Mutating a nanobody against a Bacteroidota endonuclease

The target, an endonuclease from Bacteroidota: MPVVFVYALKNDLNSEVYVGMTSELDRRLQEHNKGKNRYTKAFRPWKIFFSESHPDFISARVREKYLKTASGKNWLKKQPGFLS

The starting nanobody: QVQLQESGGGLVQAGGSLRLSCTTSGFTSSILSLSWFRQAPGEEREFVGAIIRFGGSTYYADSVKGRFTISRDNAKNTFYLQMNSLKTEDTAVYYCAAGVKRGVISESESEYDYWGQGTQVTVSS

The predicted pose of the binder on its target:
């Protein structure tokens, strides 16, 4: 079965980072950019700059929870993909 | 499980352009990032640029920034390296490499799990 992905989005308008998880990265990114998520409706378009595969929902959820914290988002903002 | 095949290399004069292709096959749904590396004779393999498969974020080495562009054709399972304003220093074997564990921008070869065989680019003066 497909793995679960934890992912992070950035935009070109500000320094906001959105963290989510999904089994379908392409579809989920398209949904964000079509305005279907209330948290990412503004500042579209969004781009994935980080993703990470996980073997199951539990491990992905643990990682997602961390990355959603201030510490996790600060770590993400230091990644080369965010800075470029 | 993932196979990569580069093509499009050849001989080109300085100032010219060339487009390389990286055709992916096998378990391609696992690919999260793709990079291009190059190796000149007698030198270490060096990072050229990378793209995150979904969303299209890109990053380039300083030596090629502004001249090279990475893109993707979803329908063809193919990634491209468009090389413009070529210099003799760009002469090298070019490799594509795919990461399946993380979709990140990385200059480290260790972030990439699968590698192509390479295609020769020769830039003459």
């Amino acid at each position: 079965m497909p793995v679960v992905f934890v992912y992070a989005l950035k935009n070109d308008l500000n320094s906001e980072v959105y963290v989510g998880m999904t089994s379908e990265l392409d579809r989920r990114l398209q949904e964000h950019n079509k305005g279907k998520n209330r948290y990412t409706k503004a500042f579209r378009p969004w781009k994935i700059f980080f993703s990470e595969s996980h073997p199951d929902f539990i491990s992905a959820r643990v990682r997602e929870k961390y990355l959603k914290t201030a510490s996790g988002k600060n770590w993400l903002k230091k990644q080369p993909g965010f800075l470029s | 499980q993932v196979q990569l095949q580069e093509s499009g290399g050849g001989l080109v004069q300085a100032g010219g352009s060339l487009r390389l292709s990286c055709t992916t096959s096998g378990f391609t749904s696992s690919i999260l990032s793709l990079s291009w590396f190059r190796q000149a004779p007698g030198e270490e393999r060096e990072f050229v640029g990378a793209i995150i498969r979904f969303g299209g974020s890109t990053y380039y080495a300083d030596s090629v920034k502004g001249r090279f562009t990475i893109s993707r054709d979803n329908a063809k399972n193919t990634f491209y390296l468009q090389m413009n304003s070529l210099k003799t220093e760009d002469t090298a074997v070019y490799y594509c490499a795919a990461g399946v564990k993380r979709g990140v921008i990385s200059e480290s070869e260790s972030e990439y799990d699968y590698w192509g065989q390479g295609t020769q680019v020769t830039v003459s003066s």

The site spans the target's strand from Lys47 to Ser53, nearby Phe5, and flanking residues that include Leu25, Asp26, Gly81 and Ser84. The binder's CDR3 runs along the strand, with CDR1 and CDR2 also making contact. Numbering is sequential along each chain. All structures and binding effects here are inferred by computation, not observed.

1. Q: Binder Gly55 grazes target Leu29, and the backbone of binder Lys101 hydrogen-bonds to target Ser53. If built, would p.Gly55Phe/p.Lys101Leu be expected to bind better than the parent, the best design so far?

A: Probably not; it would fall far short. No reliable complex is predicted, and neither mutation can be singled out.

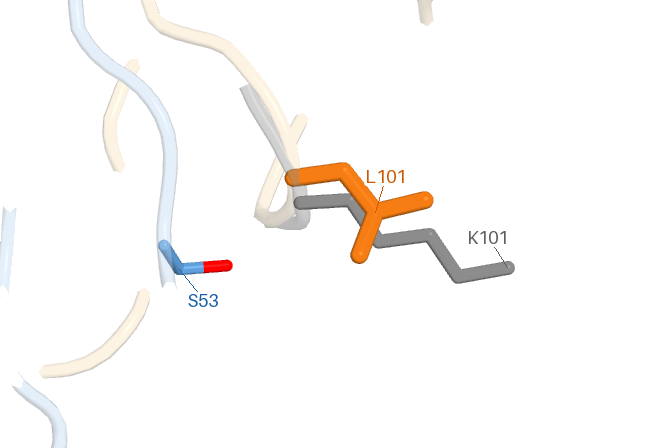
The p.Lys101Leu mutation beside target Ser53, with the old side chain gray, the new one orange and target residues blue. Each close-up shows one of several predicted models, with close polar atoms joined by dashes; the text counts only contacts that most of the models share.

2. Q: In CDR3, Gly99 has no lasting target contact, while Lys101 bonds to target Ser53. What affinity change is expected for p.Gly99Val/p.Lys101Gly?

A: A large decrease, with no dependable binding arrangement. Removing one glycine and adding another may change the shapes the loop prefers.

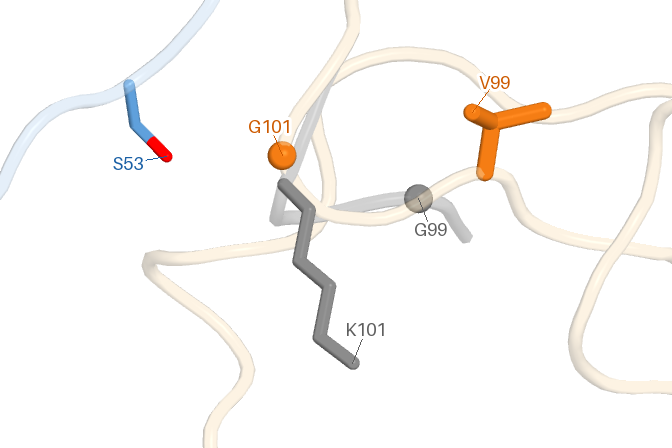
The p.Gly99Val/p.Lys101Gly variant with target Ser53.

3. Q: CDR3's Arg102 lies against target Glu52 and forms a salt bridge with it, close to the target's like-charged Arg63. Imagine changing only p.Arg102Gly. How would modelled affinity compare?

A: It is predicted to be far lower, and the binder's placement becomes uncertain. Losing the salt bridge and packing probably outweighs any relief from charge repulsion.

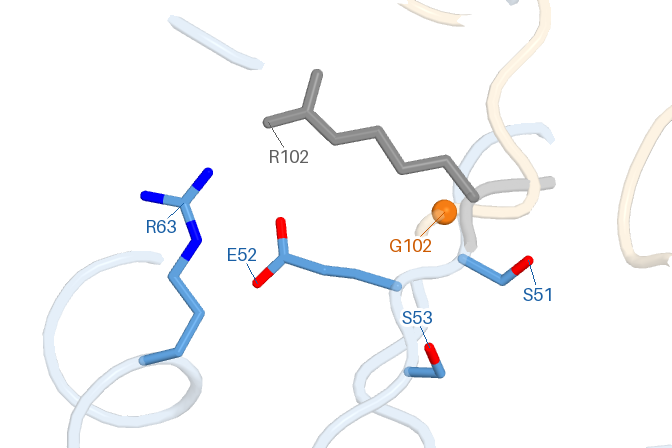
The p.Arg102Gly mutation with target Ser51, Glu52, Ser53 and Arg63.

4. Q: The backbone of binder Lys101 bonds to the backbone and side chain of target Ser53. Would p.Lys101Gln be expected to compromise the binder's hold?

A: Yes, it likely would. Gln101 keeps the backbone pairing but loses the bond to the serine side chain. Lysine may help indirectly, by influencing how the loop sits.

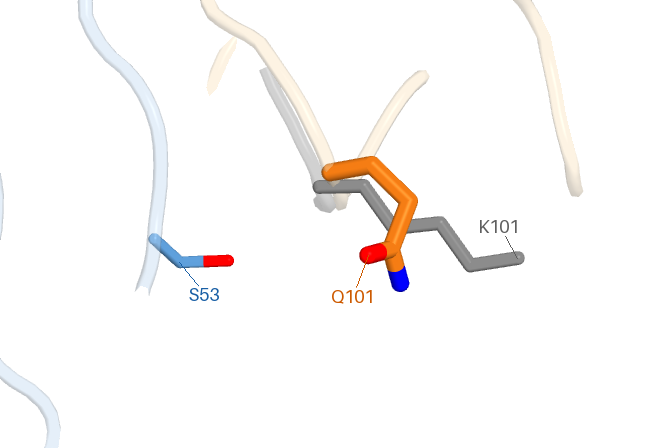
The p.Lys101Gln mutation beside target Ser53.

5. Q: CDR1's Leu32 rests against target Phe5. Would a p.Leu32Ser variant outdo the parent?

A: Probably not; predicted binding is much weaker, with no convincing complex. Small, polar serine presumably cannot cover the aromatic ring as leucine does.

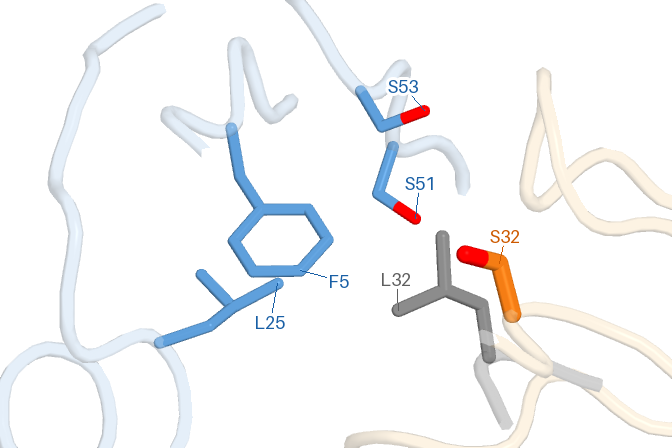
The p.Leu32Ser mutation with target Phe5, Leu25, Ser51 and Ser53.

6. Q: CDR2's Ile52 sits against target Phe49. What is p.Ile52Trp expected to do to affinity?

A: Lower it sharply. The binder finds no clear placement, perhaps because tryptophan is too bulky for the space beside the strand.

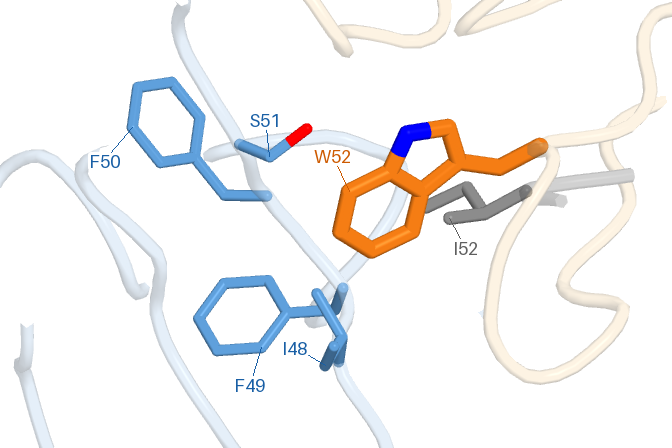
The p.Ile52Trp mutation with target Ile48 through Ser51.

7. Q: Imagine p.Lys101Gly alone, at the binder position that pairs with target Ser53. How would computed affinity compare with the parent's?

A: It is predicted to be lower. Backbone pairing survives, but the bond to the Ser53 side chain goes, as does binder Gly103's bond to the side chain of target Ser51. A more flexible loop could explain this spreading effect.

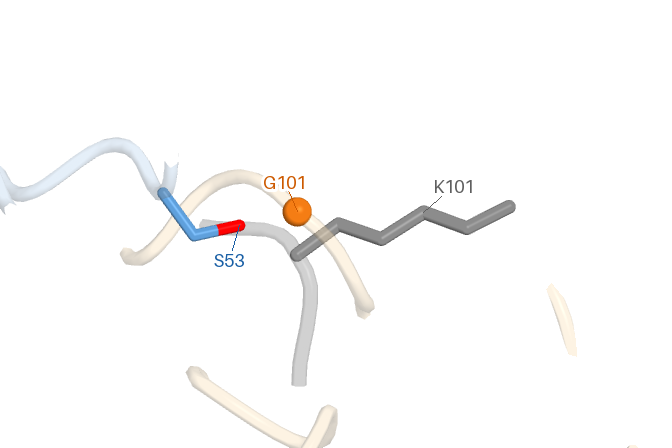
The p.Lys101Gly mutation beside target Ser53.

8. Q: In CDR3, Arg102 forms its salt bridge with target Glu52, and Ile105 touches target Gly81. Is p.Arg102Trp/p.Ile105Val predicted to loosen the hold?

A: Yes, probably severely, and no trustworthy complex emerges. Tryptophan cannot replace arginine's charge, although shortening Ile105 may also contribute.

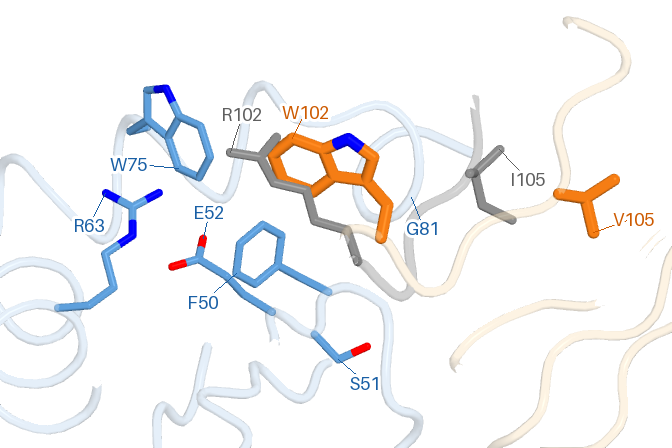
The p.Arg102Trp/p.Ile105Val variant with target residues including Glu52, Arg63 and Gly81.

9. Q: CDR3's Val104 leans on target Phe50. If p.Val104Ile were built, would it beat the parent?

A: Probably not; they are predicted to be about even. Isoleucine keeps the Phe50 contact and reaches target Gln79, so the extra carbon seems tolerated without benefit. The parent retains valine.

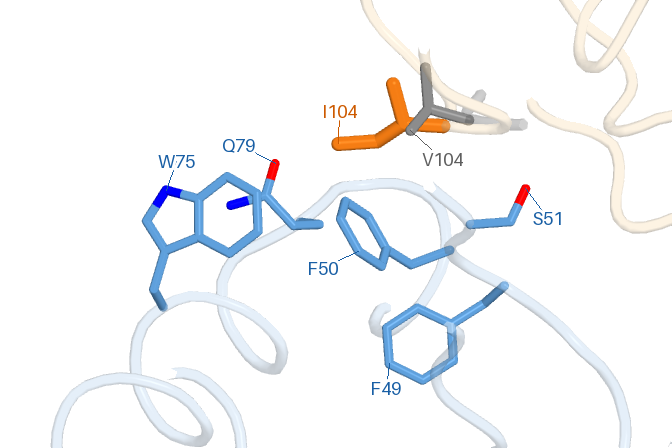
The p.Val104Ile mutation with target residues including Phe50, Trp75 and Gln79.

10. Q: Binder Thr58 brushes target Ser84, and binder Gly103 hydrogen-bonds through its backbone to target Ser51. What affinity change is expected for p.Thr58Gln/p.Gly103Ile?

A: A steep decrease, leaving the bound structure uncertain. Isoleucine branches close to the backbone and may crowd the strand pairing, but its effect cannot be separated from glutamine's.

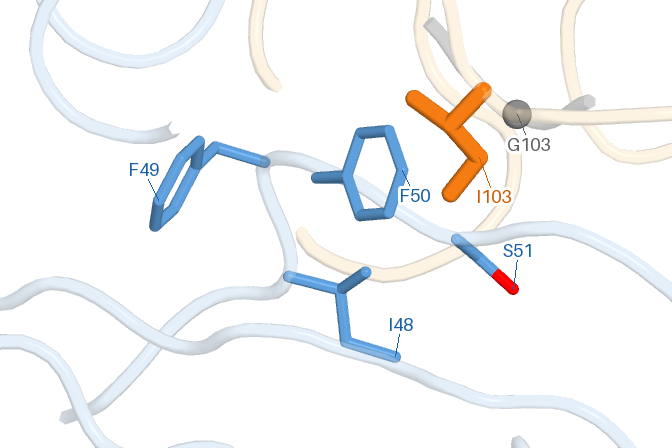
The p.Gly103Ile mutation with target Ile48 through Ser51.

11. Q: Binder Ile52 touches target Phe49, while binder Gly103 pairs with target Ser51. How would a version carrying p.Ile52Glu/p.Gly103Leu compare?

A: Its computed affinity is lower, and the binder shifts. Glu52 makes no lasting contact, while Leu103 keeps the backbone pairing and meets target Phe49, Phe50 and Ser51. Binder Arg53 gains a salt bridge to target Asp26, and binder Phe54 reaches target Ile48. However, binder Arg102 loses its salt bridge with target Glu52 and moves away from target Arg63, and binder Val104 leaves target Phe50. The losses apparently outweigh the gains.

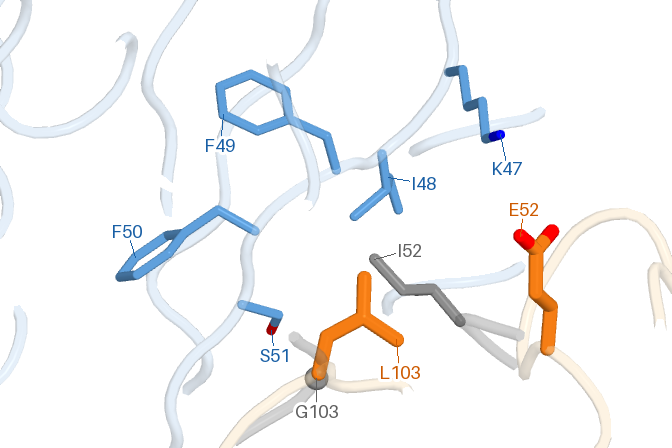
The p.Ile52Glu/p.Gly103Leu variant with target Lys47 through Ser51.

12. Q: CDR1's Leu34 has no persistent target contact, and CDR2's Phe54 lies against target Leu25 and Asp26. Would p.Leu34Val/p.Phe54Ile be expected to compromise the hold?

A: No; the hold is predicted to tighten, and this variant becomes the parent. Ile54 keeps those contacts and adds target Ile48, suggesting that a branched aliphatic side chain fits better. Val34 stays off the interface but could contribute indirectly, so neither mutation earns sole credit.

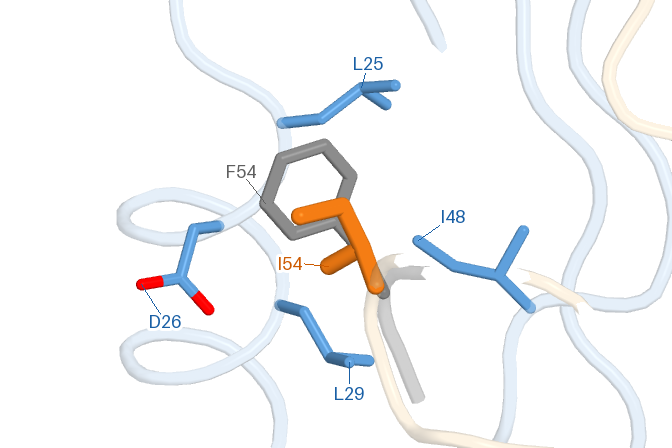
The p.Phe54Ile mutation with target Leu25, Asp26, Leu29 and Ile48.

13. Q: In this parent, CDR2's Tyr59 touches target Pro80 and Ser84. Is a p.Tyr59Leu variant predicted to bind better?

A: Yes, and the mutation is carried forward. Leucine keeps only the Ser84 contact, so the contacts do not explain the gain.

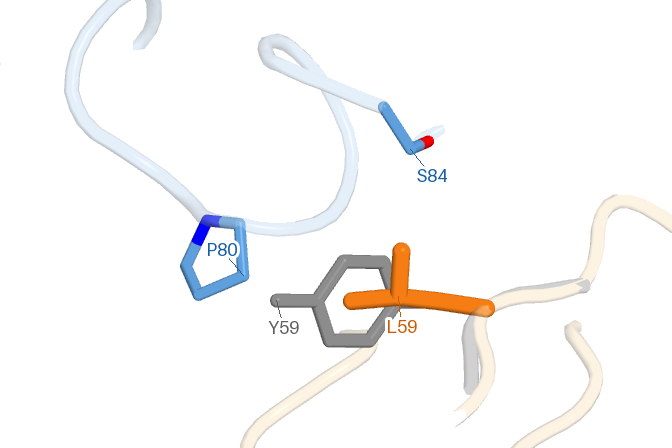
The p.Tyr59Leu mutation with target Pro80 and Ser84.

14. Q: Binder Val104 still rests on target Phe50. What affinity change is expected for p.Val104Phe?

A: A large decrease. Phenylalanine touches target Phe50 and Gln79, just as the tolerated isoleucine does. The difference may lie in the strain of accommodating a large, rigid ring.

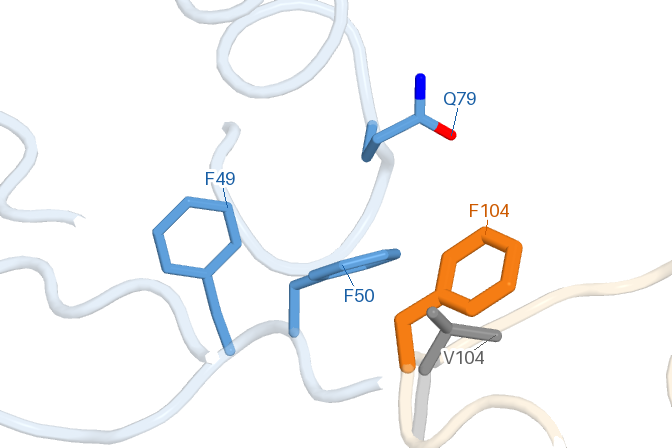
The p.Val104Phe mutation with target Phe49, Phe50 and Gln79.

15. Q: CDR3's Glu107 makes no consistent target contact. Imagine the parent with p.Glu107Tyr. How would modelled affinity compare?

A: It is predicted to be higher, making this the new parent. Tyrosine settles against target Pro80, and the favorable packing of aromatic rings on proline is a plausible reason.

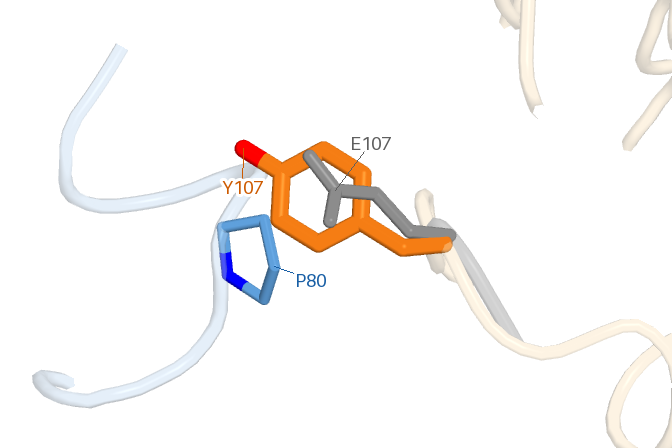
The p.Glu107Tyr mutation beside target Pro80.

16. Q: Binder Lys101 still bonds to target Ser53. Would p.Lys101Gly be expected to compromise this parent's hold?

A: Yes, likely by a wide margin, so lysine stays. Gly101 keeps its bonds, but binder Val100 loses a backbone bond to target Ser53 while binder Thr58 gains one to target Ser84. These changes hardly explain so large a drop, though loop flexibility may again matter.

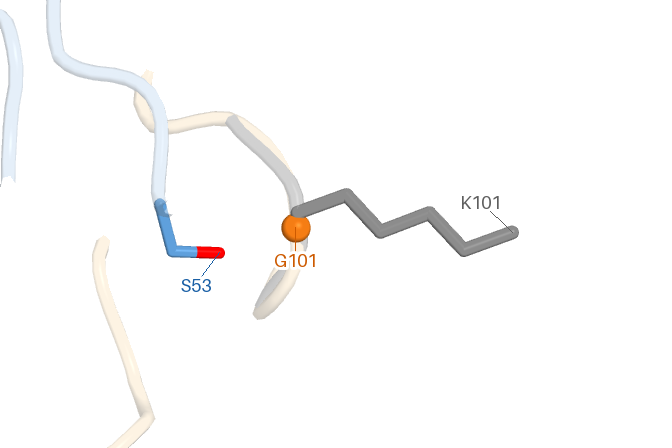
The p.Lys101Gly mutation with target Ser53.

The best design carries p.Leu34Val/p.Phe54Ile/p.Tyr59Leu/p.Glu107Tyr and is predicted to bind far better than the start, with a confidently modelled interface.

Its sequence: QVQLQESGGGLVQAGGSLRLSCTTSGFTSSILSVSWFRQAPGEEREFVGAIIRIGGSTLYADSVKGRFTISRDNAKNTFYLQMNSLKTEDTAVYYCAAGVKRGVISYSESEYDYWGQGTQVTVSS

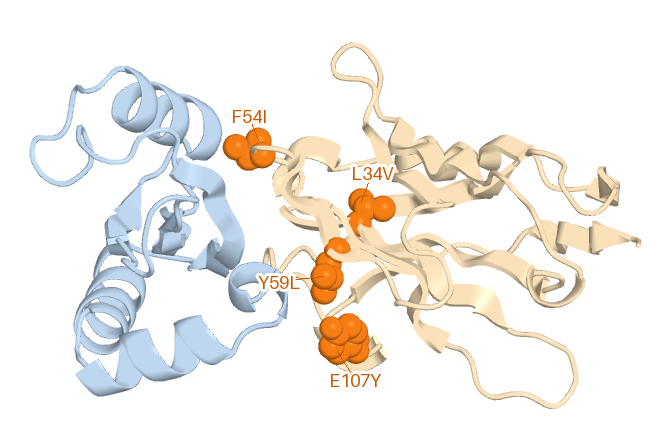
The final complex, with the target pale blue, the binder pale orange and side chains that differ from the start as orange spheres.

For this target, the predictions favor a CDR3 whose backbone pairs with target Ser51 and Ser53, retaining Lys101 and Gly103, with positively charged Arg102 facing target Glu52. Around it they favor medium-sized aliphatic side chains: binder Leu32 on target Phe5, Ile52 beside the target strand, and valine or isoleucine at 104 on target Phe50. Binder Ile54, tested only alongside Val34, appears to suit target Leu25, Asp26 and Ile48. Near target Pro80 and Ser84, the preferred binder residues are Leu59 and aromatic Tyr107.

The predictions argue against large rings at binder positions 52 and 104, a small polar residue at 32, and replacing Lys101 or Arg102. Bulk at 103 also looks unfavorable, although it appears only alongside other mutations.